The target is a pyridoxamine 5'-phosphate oxidase N-terminal domain-containing protein from the Terrabacteria group.

Target sequence: MISQEIQTLLSKSNNAIIGVNRTVGAPQLTPVWYAWDGTSFFFTTTKDRAKYLNLKRDPSISLIVDDLATHKYVVAYGRAEIIEHNFGKLLHPIVEKYAPADRVELMVKSVIDDPSRVLIVLHPDKILTNE

Starting minibinder sequence: SKLTGQEKQMQQDRRAERKELKALLDKGIAIAAQPKVSPAEQAEGEQIYVKGLIWIRDGSYIDFAEPAELAEINLLFALTKKLGELLDAVRAAR

Predicted structure:
């Protein structure tokens, strides 16, 4: 199990950087808003983005959350699951974590109303920390 | 450095998306900068601002972007920030 110290790190609003494989060349890296539920990482994208197309082809994914304040980081390796419908309950904690509080409901509605929107679940096979 | 047909289409889609977002942000800024902003106008501005924030967070604005496009991308970040500041001022004035 991940230590309480690492669970505290993952509750902070640091961005995650995800790495996804490209057909050619170095992996694609992008910053994302994410949530951690004790088992998996969650973030959102749309079907017309490079990270979606890359993950659809090759679901291998990596993630790092780096906390400069504590000099601690978490790296996860795993597989992406794409959820295309009924993901509002998984989305809401992501938006609450990062968005201004008075815009959370409007943002959740805007995201859910986008028919191209999907939620990505990173199912970890391996989690590494520098504890 | 040759893009596939799918990657080229994605690049063109991102360019169109940036144009549309700029038009929306320009509209939202014009709304929020008025001396008097109605509740309906404020709500419209907030919807546009949230679209800008979502665009920033999707992180896909760099999908196959050419270096010449970076100034436009940075402008959209600045316009989104500007709109948020104007809407904060509208809310504070109520």
């Amino acid at each position: 199990m991940i230590s309480q110290e690492i669970q505290t790190l993952l509750s902070k609003s640091n961005n995650a950087i995800i790495g996804v494989n490209r057909t050619v060349g170095a992996p694609q890296l992008t910053p994302v808003w994410y949530a951690w539920d004790g088992t998996s990482f969650f973030f959102t994208t749309t079907k017309d983005r490079a990270k979606y197309l890359n993950l659809k082809r090759d679901p291998s994914i990596s993630l790092i959350v780096d906390d400069l304040a504590t000099h601690k980081y978490v790296v996860a390796y795993g597989r992406a699951e794409i959820i295309e419908h009924n993901f509002g309950k998984l989305l809401h904690p992501i938006v609450e974590k990062y968005a201004p509080a008075d815009r959370v409901e409007l943002m959740v509605k805007s995201v859910i109303d986008d028919p191209s929107r999907v939620l990505i679940v990173l199912h970890p096979d391996k989690i590494l920390t520098n504890e | 450095s040759k893009l596939t047909g799918q990657e080229k289409q994605m690049q063109q889609d991102r360019r169109a998306e940036r144009k549309e977002l700029k038009a929306l942000l320009d509209k939202g800024i014009a709304i929020a900068a008025q001396p008097k902003v109605s509740p309906a106008e404020q709500a419209e501005g907030e919807q546009i601002y949230v679209k800008g924030l979502i665009w920033i967070r999707d992180g896909s604005y760099i999908d196959f972007a050419e270096p010449a496009e970076l100034a436009e991308i940075n402008l959209l970040f600045a316009l989104t920030k500007k709109l948020g500041e104007l809407l904060d001022a509208v809310r504070a004035a109520r």

All structures and binding outcomes described here are computed predictions, not measurements.

## Variant 1: S60D

Binder loop residue S60, which lies against target R49 and hydrogen-bonds to it, becomes aspartate. S60D is predicted to strengthen binding, and the variant becomes the current lead. D60 forms salt bridges with target R49 and K51 and a hydrogen bond to the A50 backbone. These added polar links to a basic patch probably account for the gain in this setting.

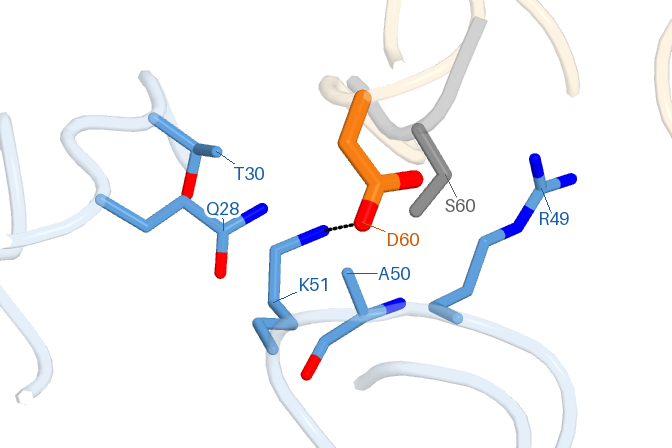
S60D near target R49, A50 and K51, with the old side chain gray, the new one orange and target residues blue. These views use one predicted model apiece and draw its polar contacts as dashes; only those that persist from model to model count as bonds in the text.

## Variant 2: E46K/D60E

E46, in the binder's second helix, forms a salt bridge with target R103, while D60 pairs with R49 and K51. Once both are replaced, the modelled grip is about as tight as the current lead's, and neither change is kept. K46 puts a positive charge beside R103, whereas E60 adds hydrogen bonds to target Q28 and the K51 backbone. A loss and a gain may be cancelling.

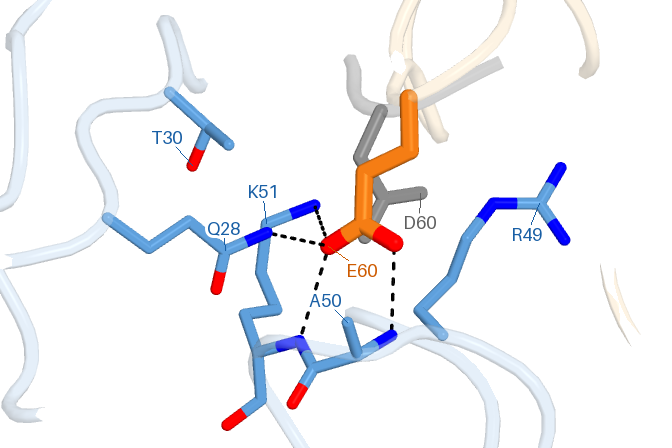
The D60E replacement near target Q28, R49, A50 and K51.

## Variant 3: Q6E

Q6, in the binder's first helix, rests against target L53. Following Q6E, the binder is expected to bind as tightly as the current lead, which stays. The similarly sized glutamate keeps the contact, and leucine offers its charge no partner.

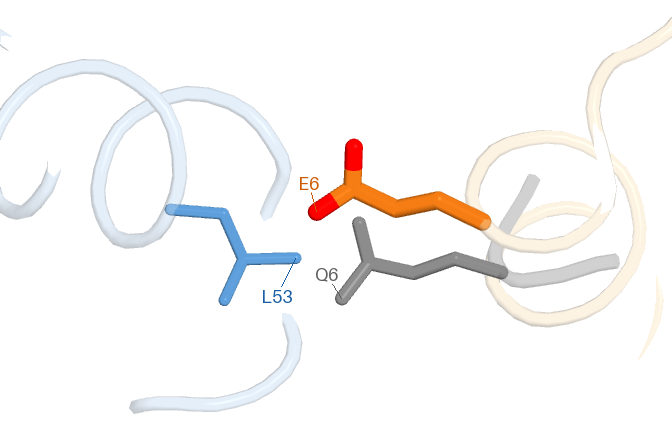
Q6E beside target L53.

## Variant 4: D60E

Binder D60, paired with target R49 and K51, is now replaced on its own. With D60E installed, the design is a superior binder in the prediction and becomes the current lead. E60 gives up the R49 salt bridge but keeps the one with K51 and adds hydrogen bonds to target Q28 and the K51 backbone. Binder D58 trades its R49 salt bridge for a backbone hydrogen bond, and G59 gains one too. The longer side chain may seat this loop better, and the result suggests that E46K cancelled the benefit in variant 2.

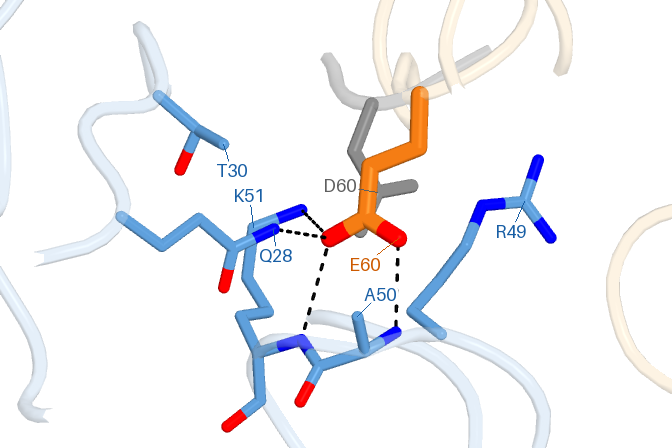
D60E near target Q28, R49, A50 and K51.

## Variant 5: Q47I

Q47, in the binder's second helix, touches target L106. The prediction marks Q47I as probably neutral, and it is not kept. Isoleucine meets the same leucine and nothing new, so its greater hydrophobicity apparently adds little.

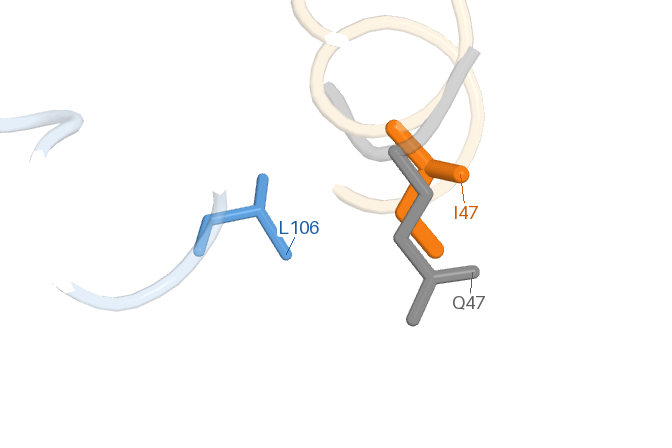
Q47I beside target L106.

## Variant 6: D58I

D58, at the end of the binder's second helix, forms a salt bridge with target R117 and backbone hydrogen bonds with R49 and K51. By prediction, the D58I variant should bind far less tightly than the current lead, and it is dropped. I58 contacts target W33 and T44, but all those polar links disappear, along with hydrogen bonds from binder G59 and E60. Nonpolar contact seems a poor substitute for an acid that pairs with R117 and helps position the loop.

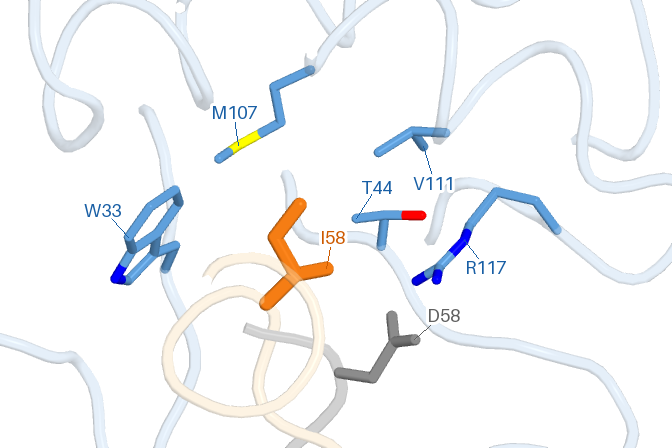
D58I near target W33, T44 and R117, with the old binder laid onto the new pose.

## Variant 7: R14K

R14, in the binder's first helix, lies along target R49 and holds D48 through a salt bridge and a hydrogen bond to its backbone. R14K is predicted to weaken binding greatly and is discarded. Lysine loses these contacts, leaving only its like charge near R49. Positive charge alone appears insufficient: arginine's reach and broad guanidinium group are probably needed to engage D48.

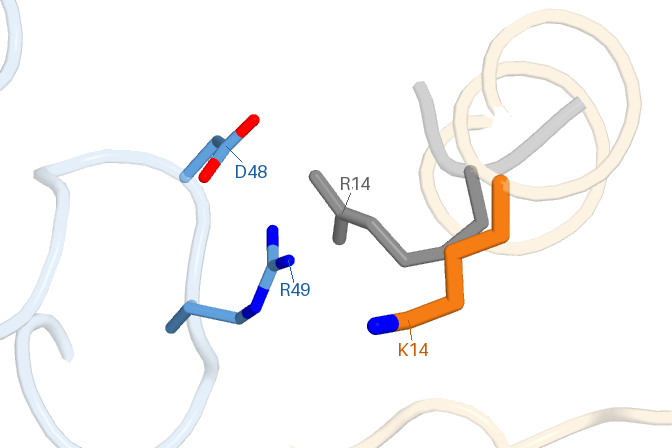
R14K beside target D48 and R49.

## Variant 8: D13K

D13, also in the binder's first helix, sits near the like charge of target D48. Once D13K is made, the computed grip is about as tight as before, so the current lead stays. K13 touches D48 and forms a salt bridge with it. The contacts do not explain why this brings no gain.

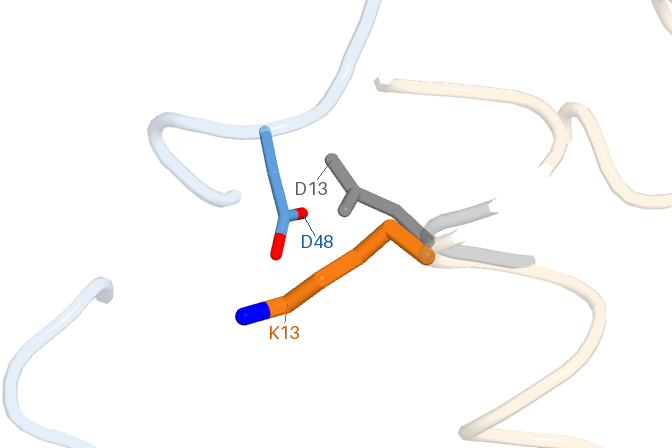
D13K beside target D48.

## Variant 9: R57M

R57, in the binder's second helix, contacts target V32 and W33 and hydrogen-bonds to the P31 backbone. Following R57M, the binder is expected to bind more tightly, and it becomes the current lead. M57 nestles among target W33, T44 and M107 and makes a backbone-to-backbone hydrogen bond with W33. Elsewhere, binder I56 reaches W33 and E7 pairs with target R22. A flexible, uncharged side chain probably fits this largely nonpolar site better than arginine.

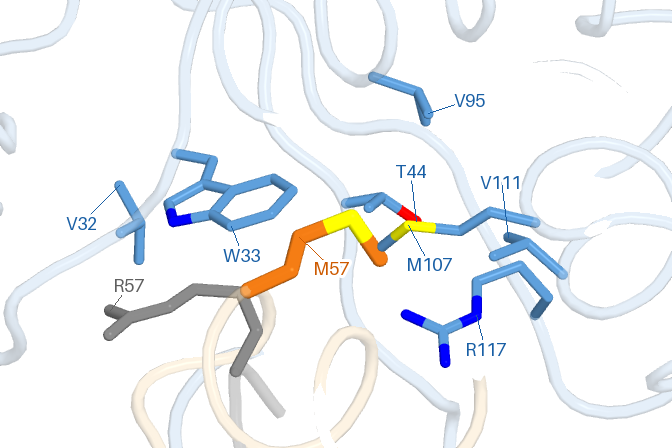
R57M among target V32, W33, T44 and M107.

## Variant 10: M10Q

M10, in the binder's first helix, lies against target R49, A50 and L53. With M10Q installed, the design is modelled as an equivalent binder, and the current lead stays. Q10 loses L53 but hydrogen-bonds to the backbone of target D48 and A50, plausibly an even trade.

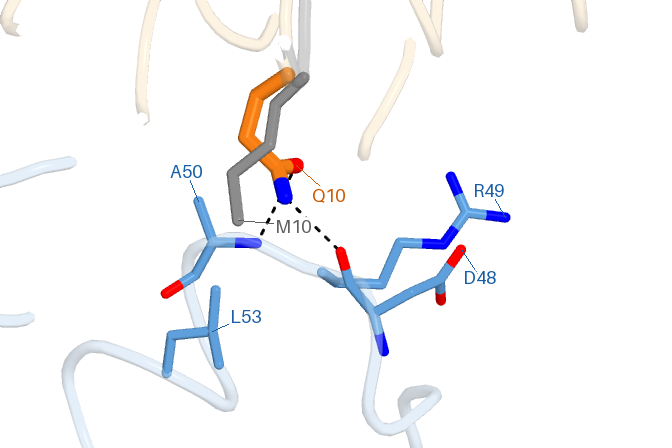
M10Q near target D48, R49, A50 and L53.

## Variant 11: Q6E

In the current lead, binder Q6 only grazes target L53. Here Q6E is computed to be a probably neutral change and is not kept. E6 makes equally faint contact, suggesting a peripheral position.

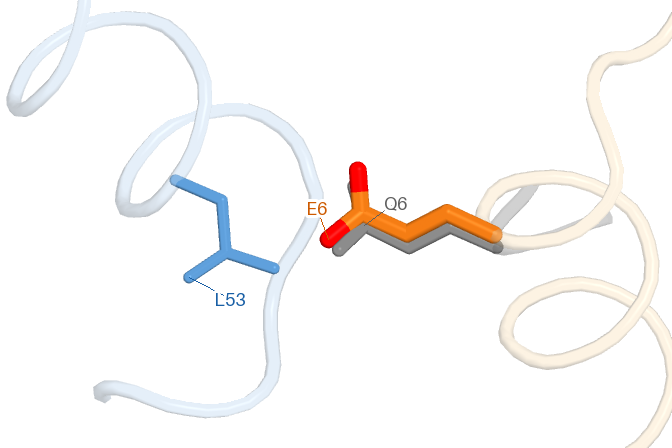
Q6E near target L53.

## Variant 12: M57I/R91M

Binder M57 contacts target W33, T44 and M107, while R91, in the third helix, forms a salt bridge with target D102 and touches R103. The M57I/R91M variant should, by prediction, bind less tightly than the current lead, and it is dropped. I57 keeps the same neighbours but loses the backbone hydrogen bond with W33, perhaps because its branched side chain fits differently. M91 touches D102 without a salt bridge. Either loss could contribute.

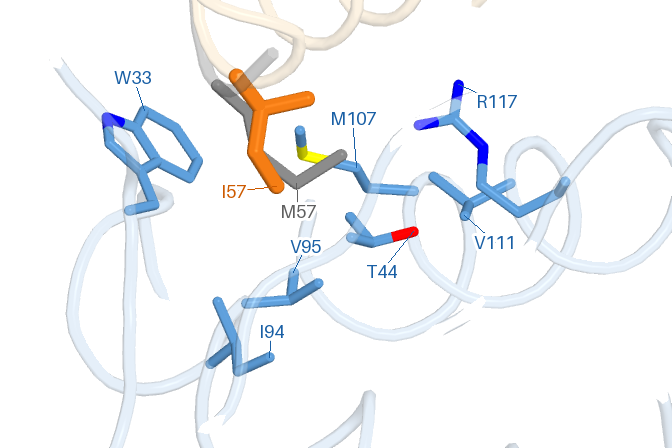
The M57I replacement among target W33, T44 and M107.

## Variant 13: I62V

Binder loop residue I62 rests on target P31. I62V is predicted to leave binding as it is, and the current lead stays. Valine keeps the contact, so the extra carbon of isoleucine seems dispensable.

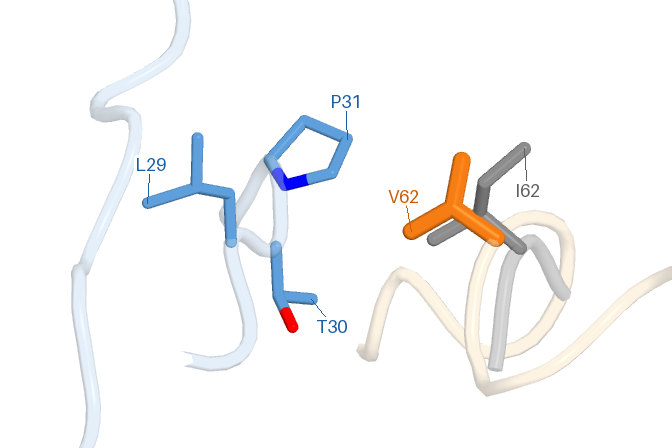
I62V beside target P31.

## Variant 14: V50I

V50, in the binder's second helix, meets target L106 and M107. Once V50I is made, the expected grip matches that of the current lead, which is retained. I50 also reaches target R103; the site apparently has room for the larger residue without rewarding it.

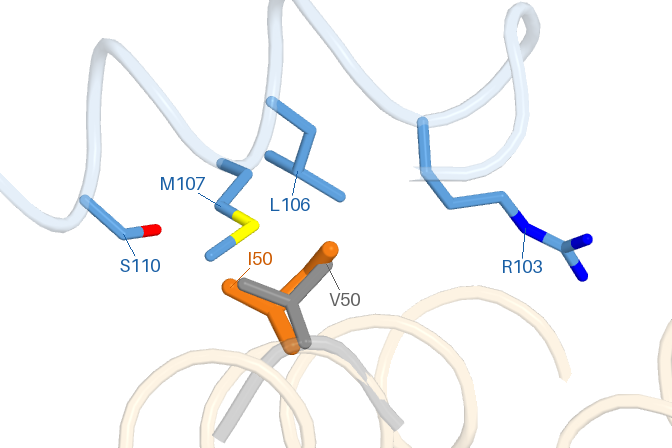
V50I near target R103, L106 and M107.

## Variant 15: R91K

Binder R91 pairs with target D102 and lies against the like-charged R103. Following R91K, predicted binding is as tight as before, and the replacement is not kept. Lysine preserves the salt bridge but loses the close packing, which therefore seems to matter little.

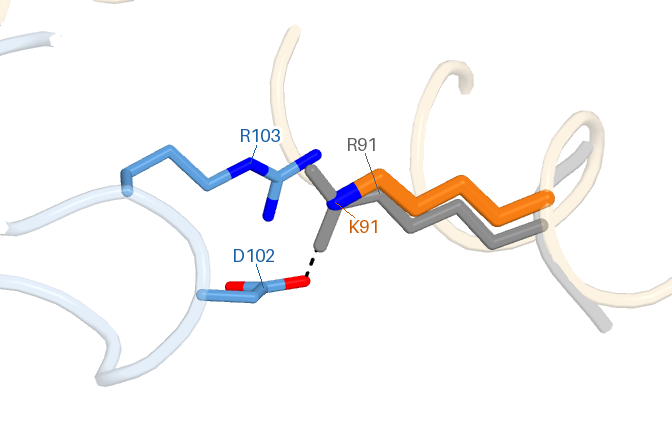
R91K near target D102 and R103.

## Variant 16: M10Q/E60S

Binder M10 touches target R49, A50 and L53, and E60 now forms salt bridges with R49 and K51. With both replacements installed, the design is modelled as a superior binder and becomes the current lead. Q10 hydrogen-bonds to the target backbone at D48 and A50, while S60 lies against R49 and hydrogen-bonds to K51. Because M10Q alone is neutral, the gain probably needs E60S, alone or in combination. The contacts do not explain why serine now does well, though the best residue here may depend on its surroundings, including M57 and Q10.

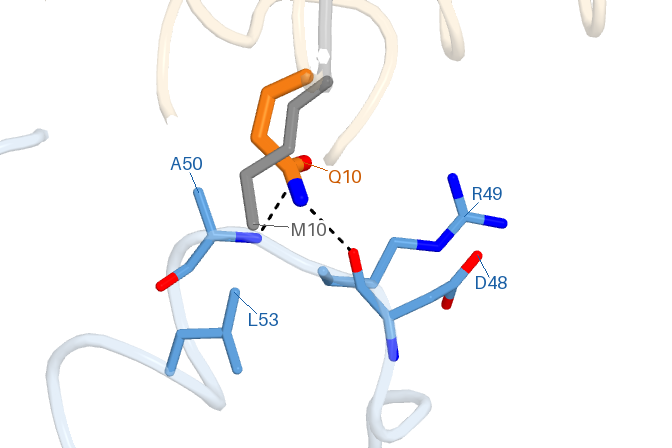
The M10Q replacement near target D48, R49, A50 and L53.

## Variant 17: R91Q

Binder R91 still pairs with target D102, close to R103. The prediction rates R91Q as probably neutral, and the current lead stays. Q91 makes no lasting target contact, so losing attraction to D102 may be offset by relieving repulsion from R103. This tolerance points to M57I as the likelier cause of the decline in variant 12, although R91M is never tested alone.

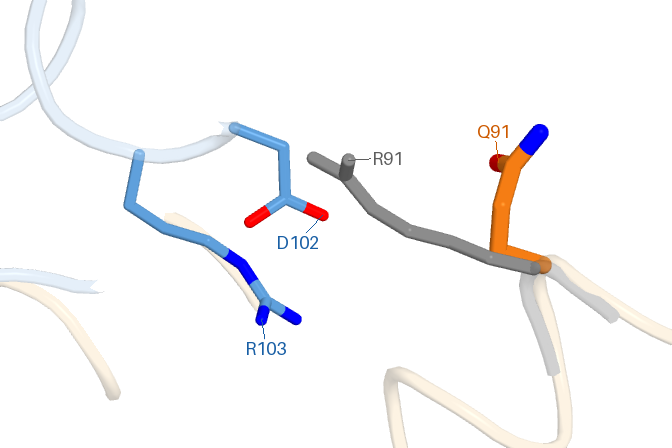
R91Q near target D102 and R103.

## The final design

Variant 16 is the best design overall and is predicted to bind far better than the start. With position 60 back at serine, it differs only by M10Q and R57M.

Final sequence: SKLTGQEKQQQQDRRAERKELKALLDKGIAIAAQPKVSPAEQAEGEQIYVKGLIWIMDGSYIDFAEPAELAEINLLFALTKKLGELLDAVRAAR

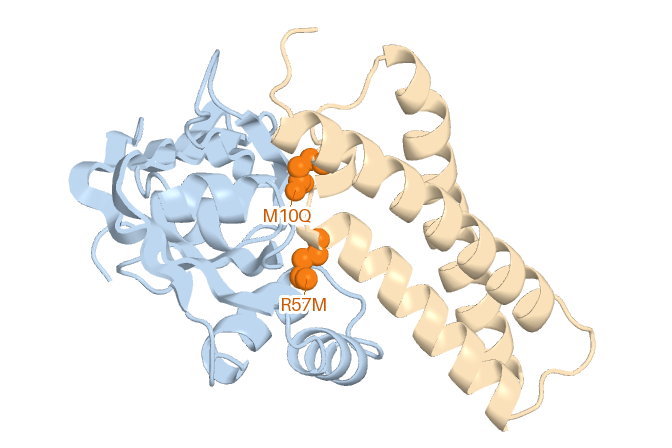
The final complex, with the target pale blue, the binder pale orange and side chains that differ from the start as orange spheres.

## What the target wants

The predictions favor arginine at binder position 14 to engage target D48, aspartate at 58 to pair with target R117, and methionine at 57 against target W33, T44 and M107. Nonpolar binder residues V50, L53 and I54 cover the target helix around M107, and an acid at 46 appears to suit target R103. Binder position 60 takes a hydrogen-bonding side chain facing target R49 and K51: acids help early on, but serine together with Q10 does best once M57 is present.

The predictions argue strongly against lysine at binder position 14 and isoleucine at 58, and more tentatively against lysine at 46 and isoleucine at 57. Binder positions 6, 13, 47, 50, 62 and 91 tolerate the single replacements tried, with no predicted gain even from an added salt bridge or extra nonpolar bulk.